# A nanobody against an HPt domain-containing protein

The target, an HPt domain-containing protein from unclassified Desulfobacteraceae, possibly one domain of it: MNLRKLSKNLGLEEEEYLELFELFVESSMEDLNKLWFAIDIASTEKVARIAHSLKGASLNLGLNEFEEIAKAIAKTARNGQLEKTAQLAKTLQEKLDNAVGC

The starting nanobody, numbered sequentially rather than by an antibody scheme: QVQLVESGGGLVQAGGSLRLSCAASGSNFSKLRLGWYRQAPGKQREVVATSWYTYSLEYADSVKGRFTISRDNDKNTVDLQMNNLKPEDTADYYCRAQDFSSSSGDADYWGQGTQVTVSS

Here is the predicted structure of the unmutated complex.
């Protein structure tokens, strides 16, 4: 994660961006648990809705990798490909963990 | 590897309470996505409650307000407190752990299950 580039692109100080990023991380962890739950009940509607929220939050912070993965989650869920959806959710989780040093 | 052992199942009267416990062995317990699942006779296994990180909890609609999942990272346990039990809660209950930090393919672990029977 390039904090200096990301904050500059949004017209924010680095500390301001970090505050937004911490909120994004917290919200995304909650959404990922909801996403896994939606996958467990095979609800493509709920998966797509949660993925849309993750995509929007990622876009707002200029997090292109997260946005692209979230978009793919929504697409595979709409196509009934929940195994691929689960693989993408795992990828998103791994990238989120790496971004926060987990 | 993670090994899961459930306990606390049994026979209980409707309206009663029961606490299930799952003891986990292995490393990285605090990072595991933990859950309780159940399978009633003739039905598919369904998710009951999940816990990921200290503040991320989800419950099936049928158990909201009655069941509480909790984890203890010091004791490596995840518990399910079941209150106001109904005959419809009768099922085999399974503990599950998912380890997303592993790059190898088999990061999904299940316990042997514990039977809960709720009599009217």

The site is a helical surface. The target exposes greasy side chains at Met29, Trp36 and Phe37, among polar ones such as Glu30, Asn33, Lys34 and Asp40, while a second stretch contributes Lys90, Gln93 and Asp97. The nanobody meets it with all three CDR loops and part of its framework.

All structures and binding effects here are computed, not measured, and may be mistaken. Each mutant is compared with the working design, the best so far, which at first is the starting nanobody.

## CDR2 and CDR3 against the helices

The mutant E58M+F100Y is predicted to weaken binding. Binder Glu58 in CDR2 originally lies against target Asn33, Lys34 and Phe37, and Phe100 in CDR3 against target Trp36, Lys90 and Gln93. Methionine removes a polar group near the lysine, while tyrosine adds a hydroxyl to a packed ring. Either could be costly, but the mutant has no reliable placement to inspect.

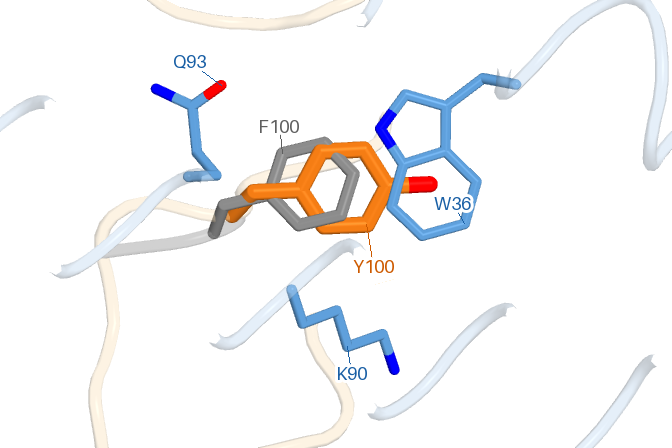
F100Y beside target Trp36, Lys90 and Gln93, with the old side chain gray, the new one orange and target residues blue. These views use one predicted model apiece and draw its polar contacts as dashes; only those that persist from model to model count as bonds in the text.

With Y59N, predicted affinity decreases, and the binding arrangement becomes uncertain. Binder Tyr59 in CDR2 only grazes target Phe37, so that contact explains little. Perhaps a small polar side chain supports the loop less well than a large hydrophobic one.

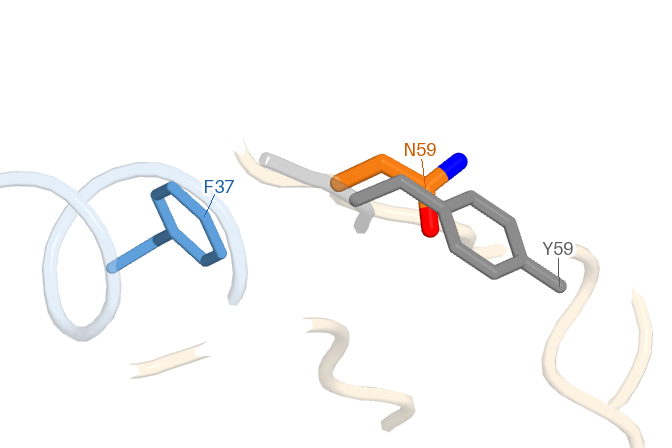
Y59N near target Phe37.

Computed binding also goes down for S56R+Y59D, which finds no dependable fit. Binder Ser56 in CDR2 nestles against target Asn33, with hydrogen bonds that include a backbone one. Arginine may be too large here, and aspartate again makes position 59 small and polar. The two effects cannot be separated.

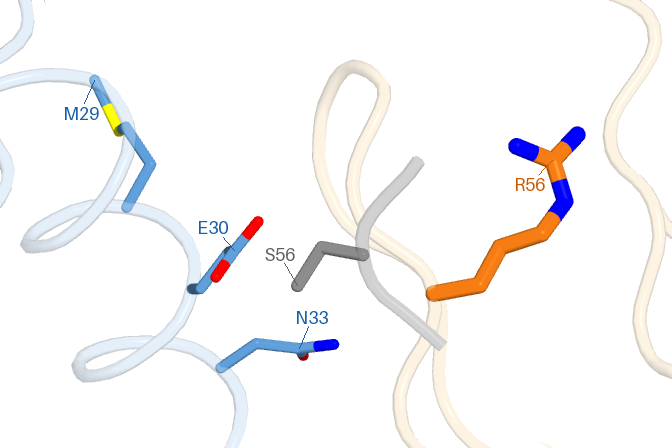
S56R with target Met29, Glu30 and Asn33.

S56I alone is predicted to destabilize the complex, leaving its geometry in doubt. Isoleucine has no hydroxyl and branches close to the backbone, so it probably suits the close, polar approach to target Asn33 poorly.

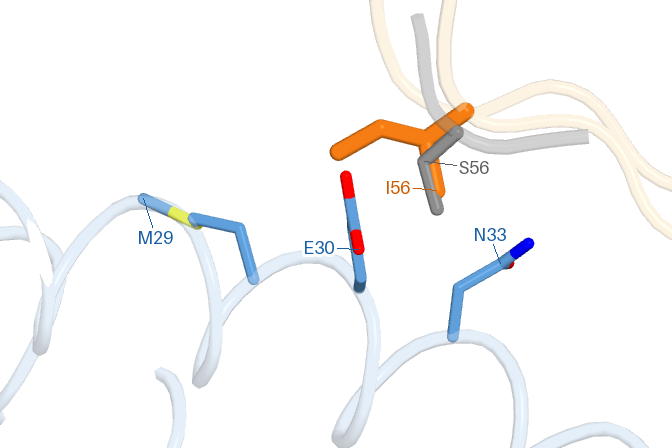
S56I with target Met29, Glu30 and Asn33.

F100Y+S104D gives a predicted loss, with no trustworthy structure. Binder Ser104 in CDR3 has no lasting target contact, whereas Phe100 rests on target Trp36, Lys90 and Gln93. Tyrosine at 100 is now common to two losses, which makes it suspect, although the added negative charge could also matter.

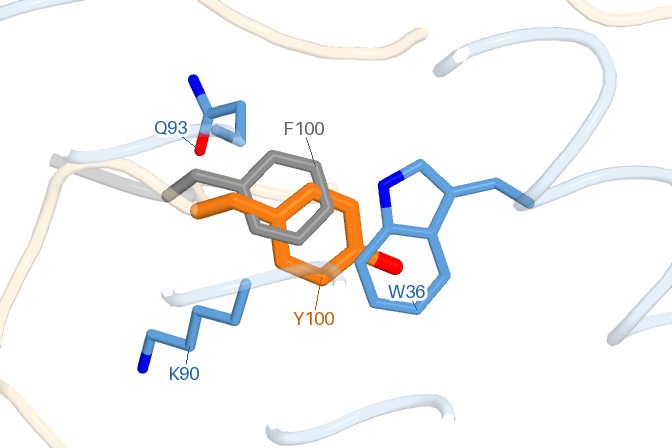
F100Y among target Trp36, Lys90 and Gln93.

## The region around target Asp40

For R33L+S56T, predicted affinity decreases and the placement is unresolved. Binder Arg33 in CDR1 forms a salt bridge with target Asp40, hydrogen-bonds to target Asn33 and leans on target Trp36. Leucine can supply only packing. Threonine keeps the hydroxyl of binder Ser56 but adds a branch, so both swaps may contribute.

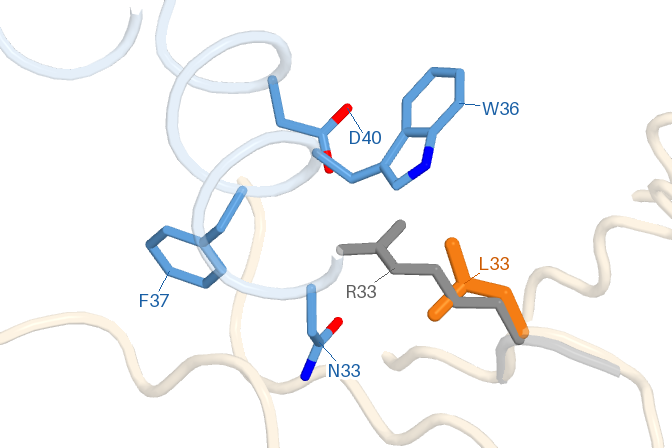
R33L, laid onto the earlier design's pose, with target Asn33, Trp36, Phe37 and Asp40.

R33K is predicted to weaken binding as well, and yields no convincing arrangement. Lysine keeps the positive charge, so charge alone appears insufficient. Arginine's longer reach and flat guanidinium group probably let it serve target Asp40 and Trp36 together.

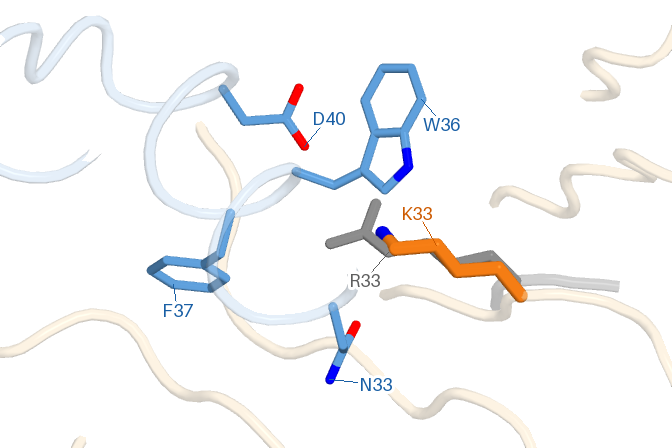
R33K facing target Asn33, Trp36, Phe37 and Asp40.

R33M+S104Q brings another predicted loss without a settled structure. Methionine is long and could cover target Trp36, but it cannot form the salt bridge to Asp40. Since binder Ser104 has no stable contact to lose, the missing arginine is the likelier cause, though it is not isolated here.

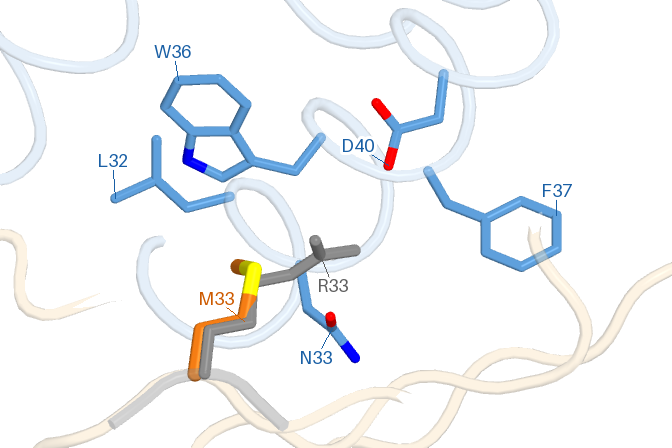
R33M near target Leu32, Asn33, Trp36, Phe37 and Asp40.

With R96H, computed binding goes down and the fit becomes doubtful. Binder Arg96 in CDR3 provides a second salt bridge to target Asp40, which also accepts a hydrogen bond from the binder's framework Tyr37. Histidine is shorter and mostly neutral, so it probably cannot sustain that ion pair.

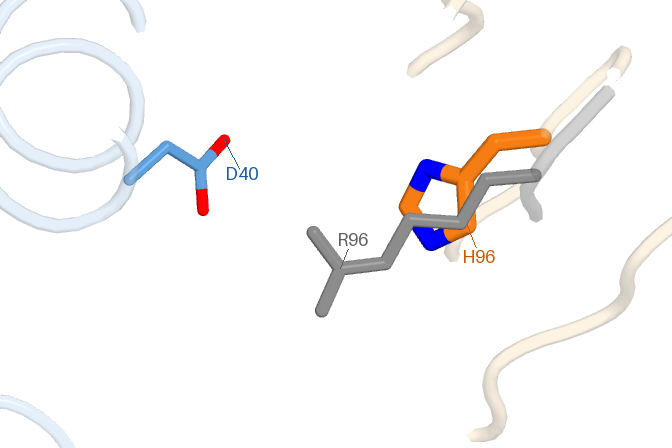
R96H near target Asp40.

## The interface rim and target Phe37

S104Y leaves predicted affinity essentially unchanged. Neither serine nor tyrosine at this CDR3 position holds a contact with the target, so the larger ring seems to add nothing. The working design is still the starting sequence.

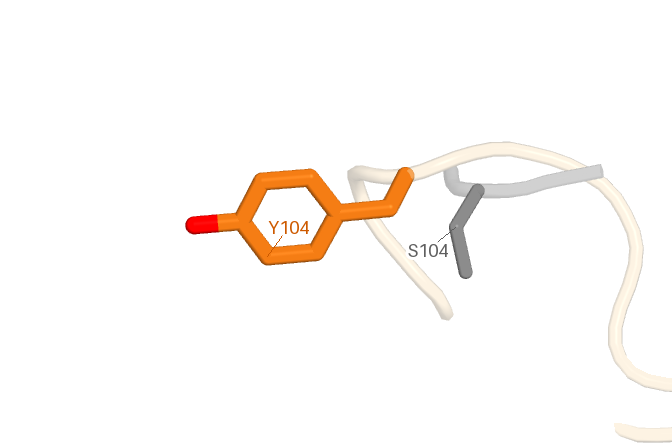
S104Y, with no target residue close enough to be drawn.

E58Q+Y59W produces a large predicted gain and becomes the working design. Binder Gln58 stays against target Lys34 and Phe37 but leaves Asn33, while Trp59 merely brushes Phe37, as tyrosine did. Glutamine keeps glutamate's shape and polarity without its charge, which may help on a face rich in acidic residues.

The neighbours shift too. Binder Thr50 now packs against target Phe37, binder Tyr55 reaches target Asn33, and binder Ser56 gains a backbone hydrogen bond with target Glu30. Binder Arg33 and Thr50 lose their hydrogen bonds to target Asn33, and binder Tyr53 leaves target Met29. The gain may reflect this resettling, and belongs to the pair of swaps.

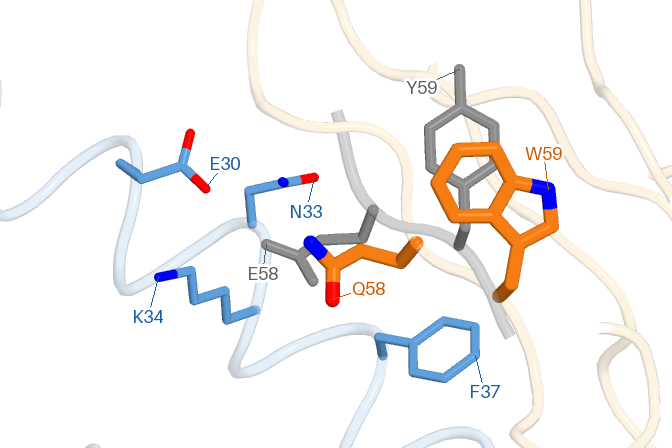
E58Q+Y59W with target Glu30, Asn33, Lys34 and Phe37.

## CDR2 and the neighbouring packing contacts

Y55L is predicted to destabilize the complex greatly, and no credible placement emerges. In the working design, binder Tyr55 covers target Met29 and Asn33. The shorter, branched leucine may be unable to span that surface.

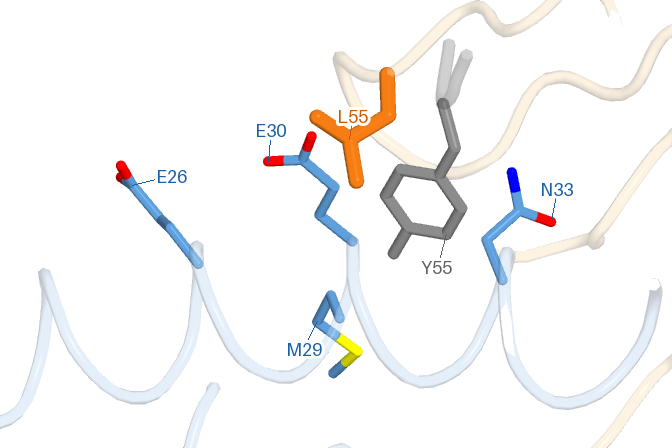
Y55L with target Glu26, Met29, Glu30 and Asn33.

With L57P, predicted affinity increases, and the swap is carried forward. Neither leucine nor proline at binder position 57 touches the target consistently, so contacts do not explain the result. Proline restricts the backbone and might hold CDR2 in a useful shape.

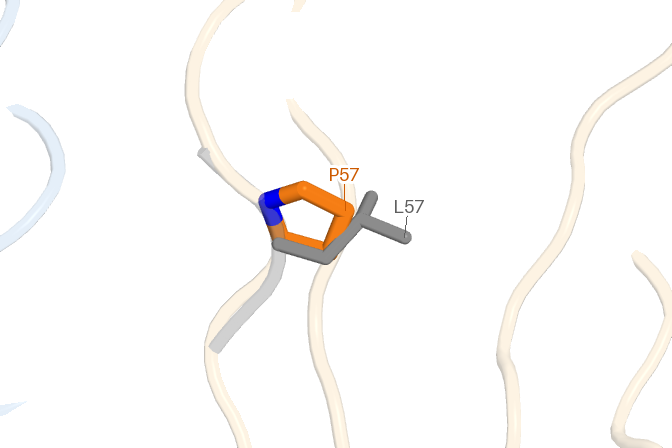
L57P, with no target residue within drawing range.

W59Y, which restores the original tyrosine, is predicted to strengthen binding and joins the working design. Both rings only skim target Phe37, so the contacts offer no reason. The result does suggest that the earlier paired gain owes more to Gln58 than to tryptophan.

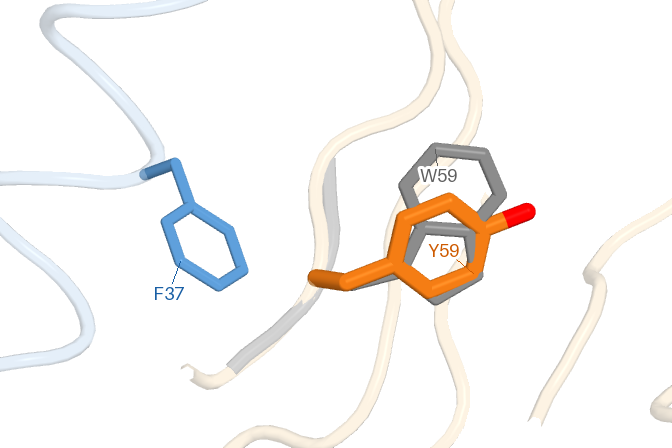
W59Y beside target Phe37.

Y59L+F100V makes little difference to computed binding and is not kept. Binder Leu59 retains the faint touch on target Phe37. Binder Val100 still meets target Trp36 but loses the contact that phenylalanine has with Gln93. Smaller hydrophobic residues seem tolerable at both positions, unless opposing effects cancel.

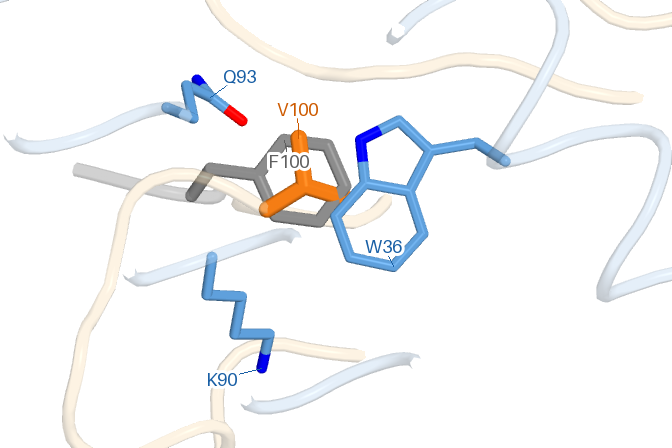
F100V with target Trp36, Lys90 and Gln93.

For W52L+Y55M, computed binding goes up, and both swaps enter the working design. Binder Trp52 spreads over target Met29, Leu32, Asn33, Trp36 and Gln93, whereas Leu52 touches only Asn33. Binder Met55 preserves the packing that tyrosine by now makes on target Met29, Glu30 and Asn33, perhaps because its flexible, unbranched chain reaches where leucine cannot.

Meanwhile, binder Tyr53 packs against target Met29 and Asp97 and hydrogen-bonds to the aspartate. Removing the bulky tryptophan may let this neighbour settle, although neither swap is tested alone.

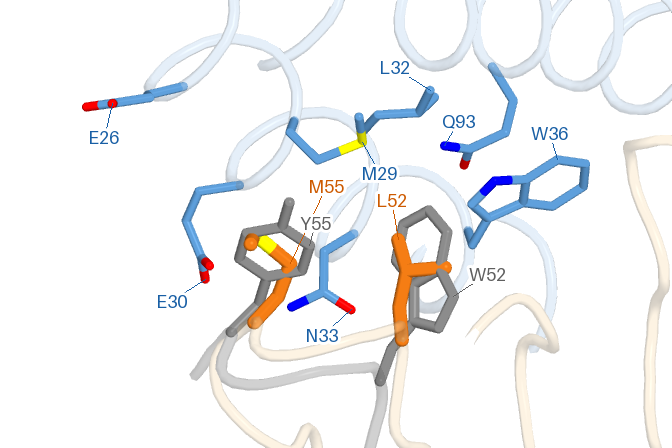
W52L+Y55M with target residues including Met29, Glu30, Asn33, Trp36 and Gln93.

## What the target wants from a binder

The best design overall is W52L+Y55M+L57P+E58Q, with a large predicted gain over the start and a confidently modelled interface: QVQLVESGGGLVQAGGSLRLSCAASGSNFSKLRLGWYRQAPGKQREVVATSLYTMSPQYADSVKGRFTISRDNDKNTVDLQMNNLKPEDTADYYCRAQDFSSSSGDADYWGQGTQVTVSS

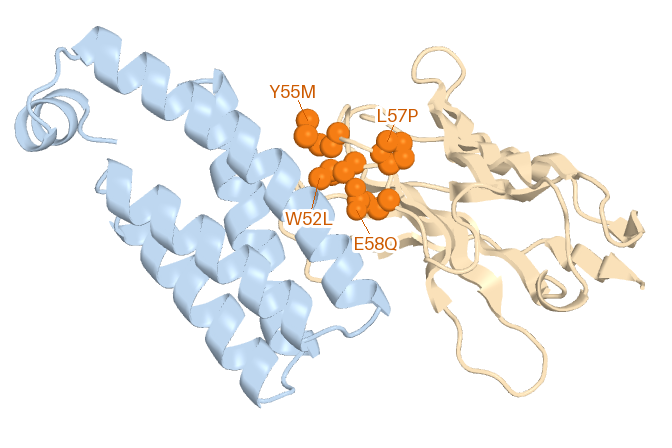
The whole final complex, with the target pale blue, the binder pale orange and side chains that differ from the start as orange spheres.

The predictions favor surrounding target Asp40 with binder Arg33 and Arg96 for salt bridges and Tyr37 for a hydrogen bond. Target Trp36 takes packing from binder Arg33 and a hydrophobic residue at 100, while target Phe37 is covered by binder Val47, Thr50 and the neutral, polar Gln58.

Along target Met29, Glu30 and Asn33, they favor a small hydrogen-bonding serine at binder position 56 and methionine at 55 paired with leucine at 52. Binder Tyr53 links this patch to target Asp97. Proline at 57 and tyrosine at 59 are preferred despite little direct contact.

The predictions argue against replacing either arginine, even with lysine at 33, and against bulk at 56, leucine at 55 or a small polar residue at 59. Tyrosine at 100 is suspect but never isolated, and enlarging position 104 brings no predicted benefit.